Substitutions in a nanobody designed against a Paenibacillus thioesterase domain-containing protein

Target, a thioesterase domain-containing protein from Paenibacillus: MTNVNLFCFPYAGGSAMFYKKWPQVRGEITVYPVELAGRGSRASDPNYQTLSQAVDEACNYVELHNAGGPYALFGHSMGGLLAYETACRLVAAGYRGAEHLFLSSTRCPHEQKRSEPTSHLSDDAFIQKIMDYRGTPDEVFKNKELKEYVLPILRSDFSIIENHRYEMKQPIDCPLTILYSTNDTVNREDVEPWADKTIQDCEFVVYPGTHFYILNYMDEVYSKIVLKLANAGRLMQY

Starting nanobody, numbered sequentially along the chain: DVQLQASGGGSVQAGGSLRLSCVASQNLSDRYKRGWYRQVPGSQRERVALIFREYIKYAGSVEGRFTISRDNAKNSIYLQMNNLKPEDSAVYYCRALRYDAYWGQGTQVTVSS

This is the structural model for those sequences.
């Protein structure tokens, strides 16, 4: 079996450090945490103005590090949308398709935007809305220095998500595993349409918890990923 | 609960044709992925053909020889198998998948030299 590279995309306001909790190399899987502009090791890079810019850059990163071999994408929340859009754009550009997409706490996009943008709000109003939607881990807002560091990143990330206009695409030829939780605003009805975004199988896995359920289930999610990738190319029911 | 009934298997000489049928107990929406799988004893089940709305996919080993189709009025999918080879011998299963998988009972296809 050849190695499979797993490209992992962070949630809004997060960084590649989120994925350092996973083994970076285990068996035939290598984890590639994606660092987005404006944070972490890329803190001096300009923030993205559109989701499309982030996706283009992600495509370049995958192509650079994957060397044409098999790969998979993982993303939590905003990272799930980035993973999906990146997978679609890679195929549209003639690159090989991903072996699997793992989308965690990620609402399925649709053509019509219904939510009011929040990026224009005052800091206090913005923070309140983010806390109301549970879109970022609560501990970020408990520390003044961390809050001040992360807030510009959050504003940028929410702006590109909220301004993103989903364009209808052919279903991707890639199996999906959709992970979600019992007490999240991203609920079963929000993730159900992911089944329509692929011509391959789409598995739904539910965990107890809130939007950031994954903080309590990092090992279990990693084990699911390893299992699915070890069985690459076979989608048998048993 | 969805019940699937597969039929149409049998014995045929190499180069021959068979048509499999799979009837669902109820009208399934176009959100269901419907397909045919096959299994040889001692091996895992492999996907042969898939239909999902207007999208169709085949295993490489059967492309050009097999055709999946759907008749929504009869709650059915079909697999037309042409130019059969001995290696196509297997138990064939139909599947309907949305959130859970529903399987038909198998139908044996035997292709003799």
């Amino acid at each position: 079996m050849t190695n499979v590279n797993l490209f992992c995309f962070p949630y809004a306001g997060g960084s590649a450090m989120f994925y350092k909790k996973w083994p970076q190399v285990r068996g035939e899987i290598t984890v590639y945490p994606v660092e987005l502009a404006g944070r972490g090791s890329r803190a001096s890079d300009p923030n993205y103005q559109t989701l499309s810019q982030a996706v283009d850059e992600a495509c370049n990163y995958v192509e650079l590090h994957n060397a044409g071999g098999p790969y998979a994408l993982f993303g939590h929340s905003m990272g799930g949308l980035l993973a999906y859009e990146t997978a679609c754009r890679l195929v549209a550009a003639g690159y090989r398709g991903a072996e699997h997409l793992f989308l965690s706490s990620t609402r399925c996009p649709h053509e019509q935007k219904r939510s009011e943008p929040t990026s224009h709000l005052s800091d206090d109003a913005f923070i309140q809305k983010i806390m109301d939607y549970r879109g970022t881990p609560d501990e970020v807002f408990k520390n003044k220095e961390l809050k001040e560091y992360v807030l510009p990143i959050l504003r940028s990330d929410f702006s590109i998500i909220e301004n993103h206009r989903y364009e209808m695409k052919q279903p991707i030829d890639c199996p999906l595993t959709i992970l979600y939780s019992t007490n999240d605003t991203v609920n079963r009805e929000d993730v159900e349409p992911w089944a329509d975004k692929t011509i391959q199988d789409c598995e739904f896995v539910v965990y107890p918890g809130t939007h950031f359920y994954i903080l309590n289930y990092m090992d279990e999610v990693y084990s699911k990923i390893v299992l699915k990738l070890a069985n690459a190319g076979r989608l048998m029911q048993y | 609960d969805v019940q699937l009934q597969a039929s149409g298997g049998g014995s045929v000489q190499a180069g021959g044709s068979l048509r499999l049928s799979c009837v669902a107990s109820q009208n399934l929406s176009d959100r269901y992925k419907r397909g045919w799988y096959r299994q040889v004893p001692g091996s895992q089940r492999e996907r042969v053909a898939l239909i999902f709305r207007e999208y169709i996919k085949y295993a490489g080993s059967v492309e050009g020889r097999f055709t999946i189709s759907r008749d929504n009025a009869k709650n059915s999918i079909y697999l037309q198998m042409n130019n059969l080879k001995p290696e196509d011998s297997a138990v064939y299963y139909c599947r309907a998948l949305r959130y859970d998988a529903y399987w038909g009972q198998g139908t044996q296809v035997t292709v003799s030299s």

All structures and binding outcomes described here were predicted by computation, not measured.

1. The first design introduced A101->N into CDR3 of the starting nanobody, the initial reference. A101 had no persistent contact with the target. The substitution was predicted to be harmless but no more than that, and the reference was kept. N101 also formed no lasting contact, which probably explained why a larger, polar side chain made little difference.

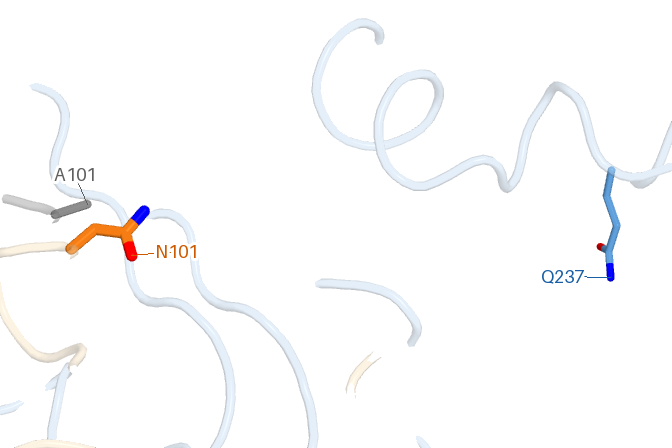
A101->N near target Q237, with the old side chain in gray, the new one in orange and the target in blue, as in all close-ups. The close-ups each come from a single predicted structure, whose polar contacts are dashed; the description keeps to bonds found in a majority of the models.

2. F52->S in CDR2 was combined with R98->N and Y99->H in CDR3. F52 had packed against target D196 and I199, R98 had grazed target C202, and Y99 had lain against target E192 and F204, hydrogen bonding to E192. Predicted affinity decreased sharply, and the design was discarded. No reliable binding mode emerged. Replacing a phenyl ring with a small hydroxyl side chain may have cost nonpolar packing, but the three effects could not be separated.

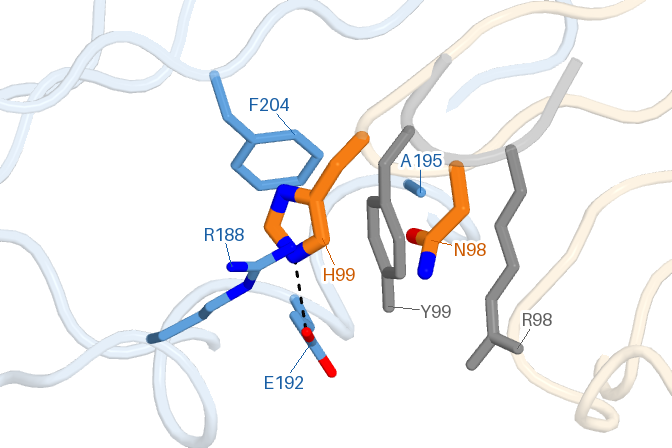
Y99->H and R98->N with target R188, E192, A195 and F204.

3. The next design carried K33->F in CDR1, along with F52->L and R98->L. Nanobody K33 had donated a hydrogen bond to the backbone of target A195 while resting on target T198, I199 and Q200. F52 and R98 had the contacts just described. The predicted effect was strongly negative, so the reference stood. The model could not place this nanobody with confidence. Phenylalanine cannot hydrogen bond to a backbone carbonyl as lysine does, which was one plausible cause.

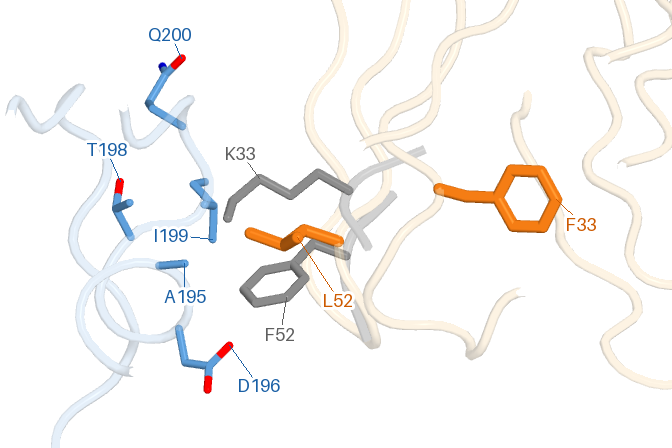
F52->L and K33->F, superimposed on the reference pose, with target A195, D196 and T198 to Q200.

4. R31->N in CDR1 was tested with R98->N and Y99->E. The two arginines had only brushed target D196 and C202, respectively, whereas Y99 had engaged target E192 and F204. This design scored far below the reference and was dropped. Its position on the target was uncertain. Removing two positive charges and adding a negative one probably suited this acidic surface poorly, particularly near target E192.

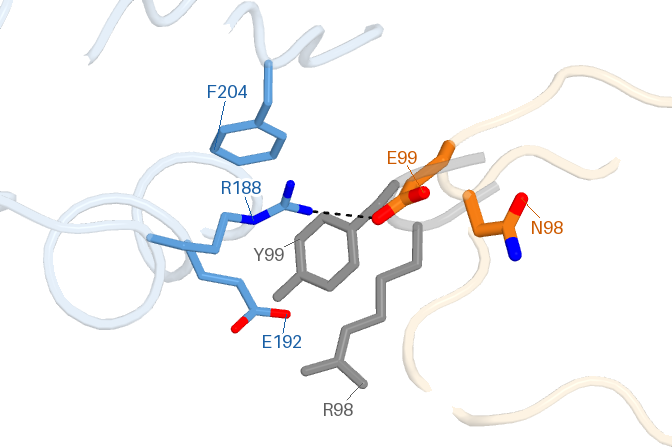
Y99->E and R98->N with target R188, E192 and F204.

5. L50->T and Y55->A in CDR2 accompanied R95->S in CDR3. L50 had made marginal contact with target I199, Y55 had packed against target P171 and I199, and R95 had formed a salt bridge with target D201. The combination was predicted to be very harmful and was not retained. No dependable complex was obtained. Serine could not replace the charge of R95, and alanine offered little packing surface, so either loss may have contributed.

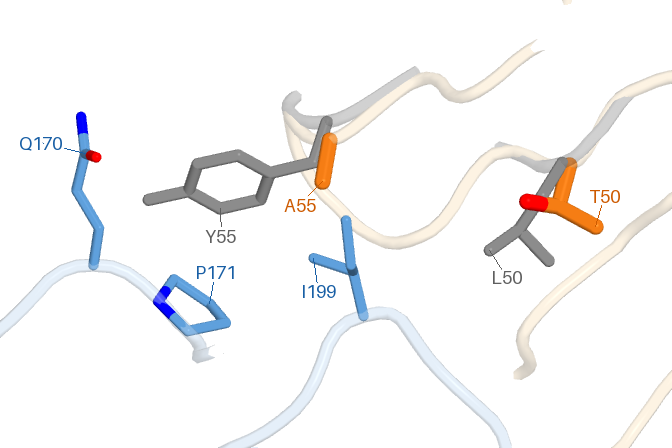
Y55->A and L50->T, overlaid on the reference pose, with target Q170, P171 and I199.

6. Y99->T was tested alone, replacing the CDR3 tyrosine that had hydrogen bonded to target E192 and packed against E192 and F204. Predicted affinity increased, and this design became the reference. T99 kept the packing without the hydrogen bond, while nanobody K33 lost its packing on target Q200 and F52 its packing on target I199. These losses did not explain the gain. A compact, beta-branched side chain may simply have fitted better between the target's helix and strand.

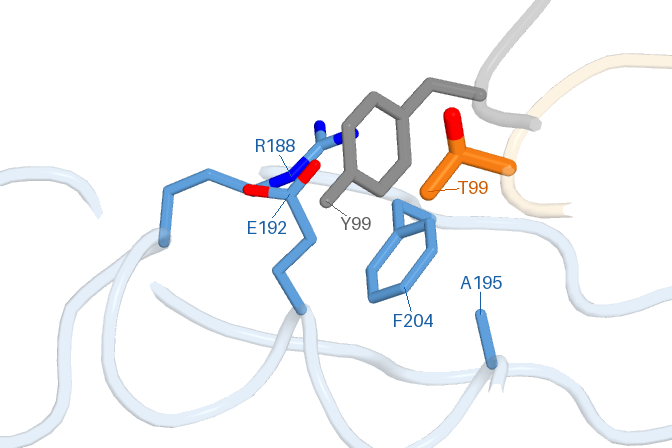
Y99->T with target R188, E192, A195 and F204.

7. R31->T, L50->A and F52->L were introduced together. In the new reference, R31 had formed a salt bridge with target D196, L50 had packed against target I199, and F52 against target P171 and D196. The design scored below the reference and was set aside. T31 only skimmed D196, A50 still met I199, and L52 lay against P171 and I199. Nanobody K33 lost its hydrogen bond to the target T198 backbone but gained packing on Q200, and nanobody K57 gained packing on target D173. Weaker engagement of D196 from both positions 31 and 52 was a likely cost.

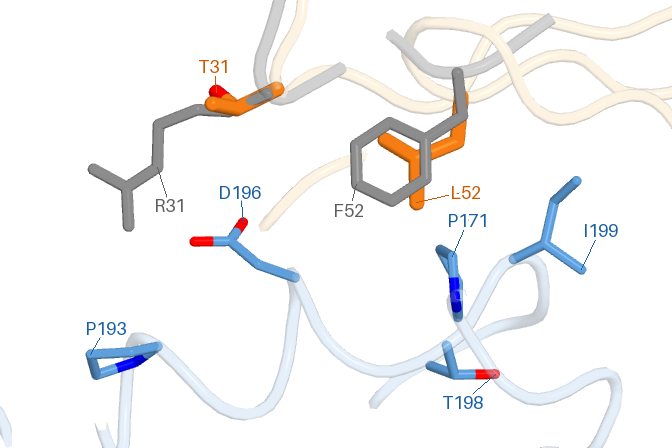
F52->L and R31->T with target P171, D196, T198 and I199.

8. Two CDR3 substitutions followed, L97->Y and T99->I. L97 had rested on target Q200 and D201, and T99 on target E192 and F204. The predicted effect was positive, and both were carried into a new reference. Y97 hydrogen bonded to the backbone of target I199 and packed against I199 and Q200. I99 preserved the contacts of threonine, although nanobody R98 lost a salt bridge with target E192. The tyrosine hydroxyl, which can reach a backbone group as leucine cannot, was a plausible source of the gain, but neither substitution was tested alone.

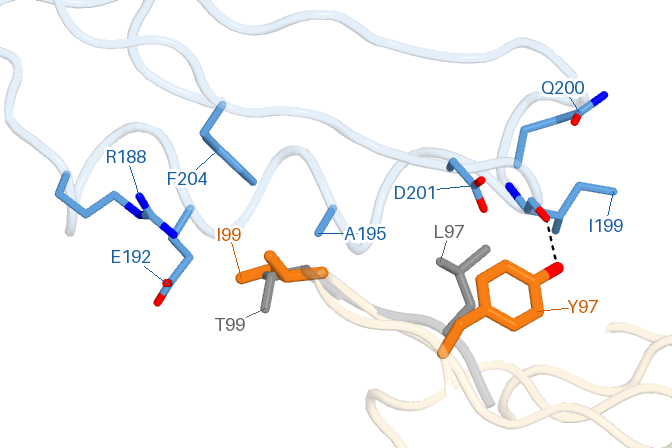
T99->I and L97->Y with target E192, I199, Q200, D201 and F204.

9. This design combined L50->Y, F52->Y and R98->Q. L50 had contacted target I199, and F52 target P171 and D196. R98 had packed against target A195 and formed a salt bridge with D196. Predicted affinity fell steeply, leaving the reference unchanged. The nanobody had no well-defined placement. A bulky ring at position 50 may have crowded I199, and neutral glutamine could not have maintained the salt bridge.

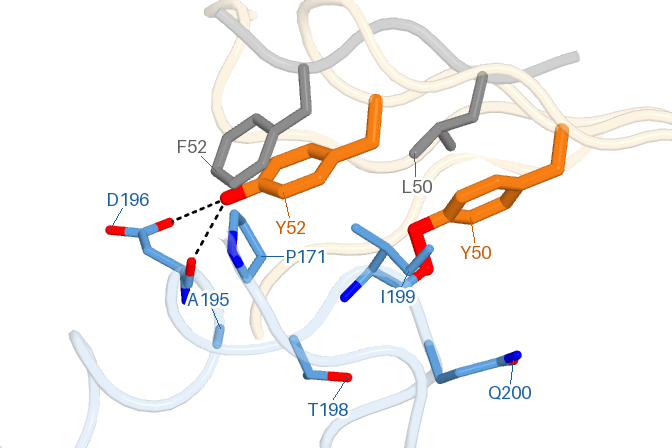
F52->Y and L50->Y with target P171, D196, T198 and I199.

10. F52->L was paired with Y97->N and I99->Y. F52 had lain against target P171 and D196, Y97 had bonded to the target I199 backbone and packed on I199 and Q200, and I99 had contacted target E192 and F204. The set was predicted to be highly harmful and was rejected. No trustworthy pose was found. Asparagine was probably too short to stand in for Y97, and the return of tyrosine at position 99 reversed the earlier move to a compact side chain.

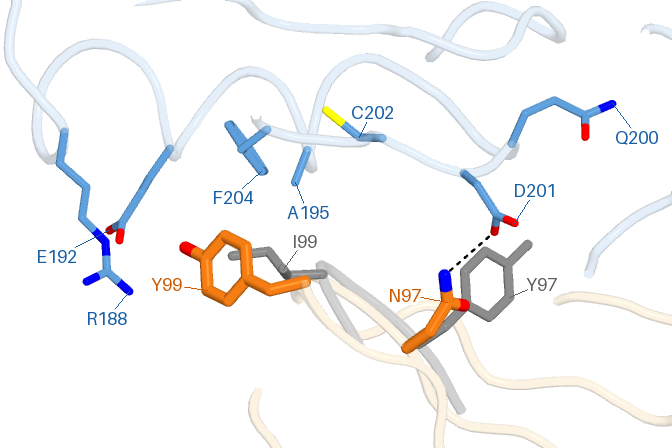
I99->Y and Y97->N with target E192, Q200, D201 and F204.

11. The substitutions here were K33->L, L50->V and R95->E. K33 had hydrogen bonded to the backbone of target A195 and T198, both K33 and L50 had packed against target I199, and R95 had paired with target D201. The design scored far below the reference, which was retained. The modelled complex was unreliable. Leucine lacks the amino group needed for those backbone bonds, and glutamate at position 95 would be expected to repel D201.

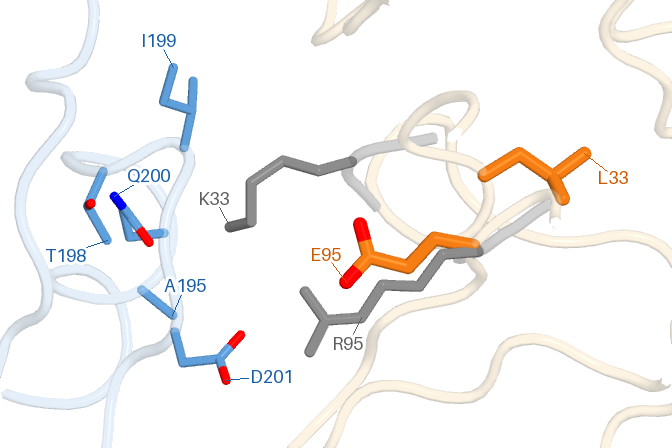
K33->L and R95->E, superimposed on the reference pose, with target A195 and T198 to D201.

12. K33->Y was combined with F52->Y and Y55->I. K33 had bonded to the target backbone at A195 and T198, F52 had contacted target P171 and D196, and Y55 had packed against target Q170 and P171. The predicted effect was markedly negative, and none of the three was kept. The binding mode was unresolved. Every design that replaced K33 behaved this way, suggesting a need for its slender, charged side chain, although other substitutions were always present.

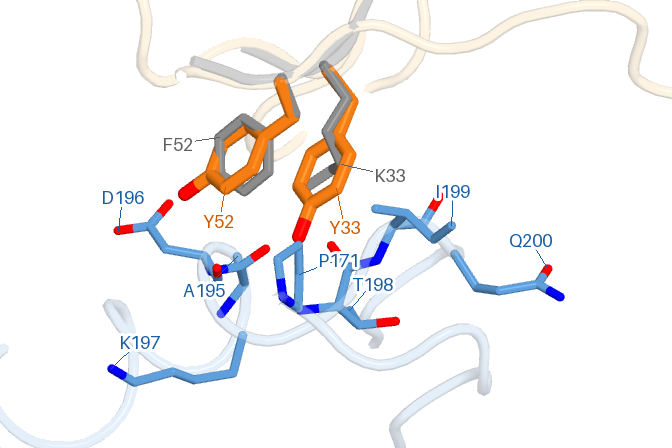
K33->Y and F52->Y, overlaid on the reference pose, with target P171, A195, D196, T198 and I199.

13. Three CDR2 residues were changed by E54->D, Y55->L and K57->V. E54 had no stable target contact, Y55 had rested on target Q170 and P171, and K57 had formed a salt bridge with target D173. The combination was predicted to be helpful and became the reference. D54 made no steady contact either, L55 packed against P171, and V57 lightly touched target I199. The salt bridge was thus dispensable in this setting. Aliphatic side chains may have suited the nonpolar P171 and I199 patch, but the contacts alone did not account for the gain.

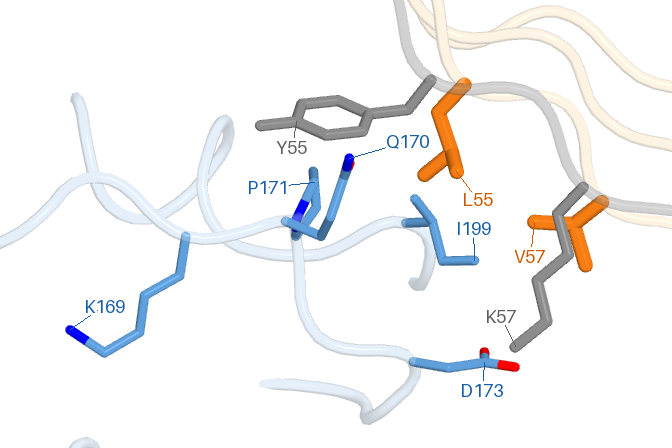
Y55->L and K57->V with target Q170, P171, D173 and I199.

14. L50->A and R53->G in CDR2 were tested with I99->T in CDR3. L50 had packed against target I199, R53 had grazed target D196, and I99 had contacted target E192 and F204. Predicted affinity increased, and the design replaced the reference. A50 and T99 kept their predecessors' contacts, while G53 had no lasting one. Nanobody K33 gained a hydrogen bond to the target Q200 backbone and F52 gained packing on target T198 and I199, although Y97 no longer packed on I199. Smaller neighbors may have let K33 and F52 settle closer. L50->A had also appeared in the lower-scoring design 7, so any benefit from it seemed to depend on context.

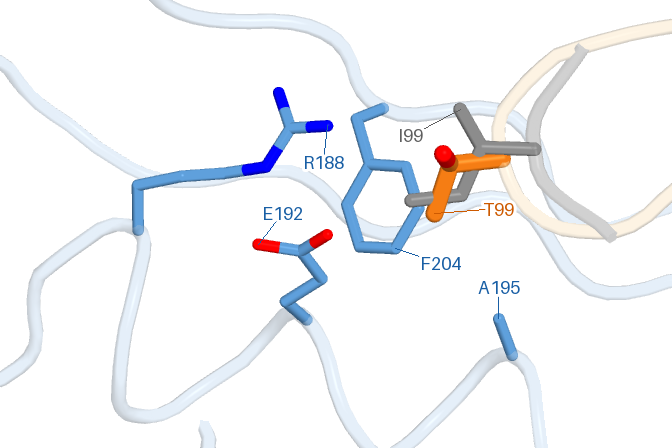
I99->T with target R188, E192, A195 and F204.

Design 14 was the best overall. It had a confidently modelled interface and scored far above the starting nanobody, from which it differed by L50->A, R53->G, E54->D, Y55->L, K57->V, L97->Y and Y99->T.

Final nanobody: DVQLQASGGGSVQAGGSLRLSCVASQNLSDRYKRGWYRQVPGSQRERVAAIFGDLIVYAGSVEGRFTISRDNAKNSIYLQMNNLKPEDSAVYYCRAYRTDAYWGQGTQVTVSS

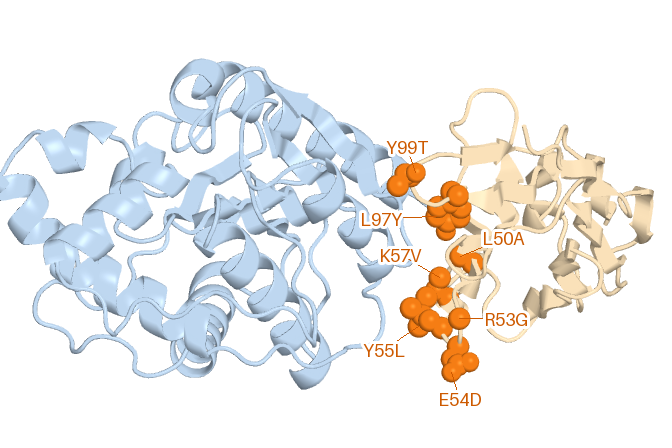
The final complex, with the target in pale blue, the nanobody in pale orange and side chains that differ from the start as orange spheres.

The predictions favored a binder centered on the target loop around I199. Nanobody K33 donated hydrogen bonds to the backbone of target A195, T198 and Q200, and Y97 bonded to the backbone of I199. F52 supplied an aromatic ring against target P171, D196, T198 and I199, while the aliphatic A50, L55 and V57 completed the packing around I199. Around this center, the target's acidic residues were met by arginines: nanobody R31 paired with D196, R95 with D201, R98 with E192 and D196, and framework R47 with D173. At position 99, against target E192 and F204, threonine was preferred to tyrosine, and isoleucine was also accommodated.

The predictions argued against replacing K33, F52, R31, R95 or R98, against acidic residues at positions 95 and 99, and against a large ring at position 50. These cautions came from combined substitutions, so they were less certain for any single position than the preference for threonine over tyrosine at position 99.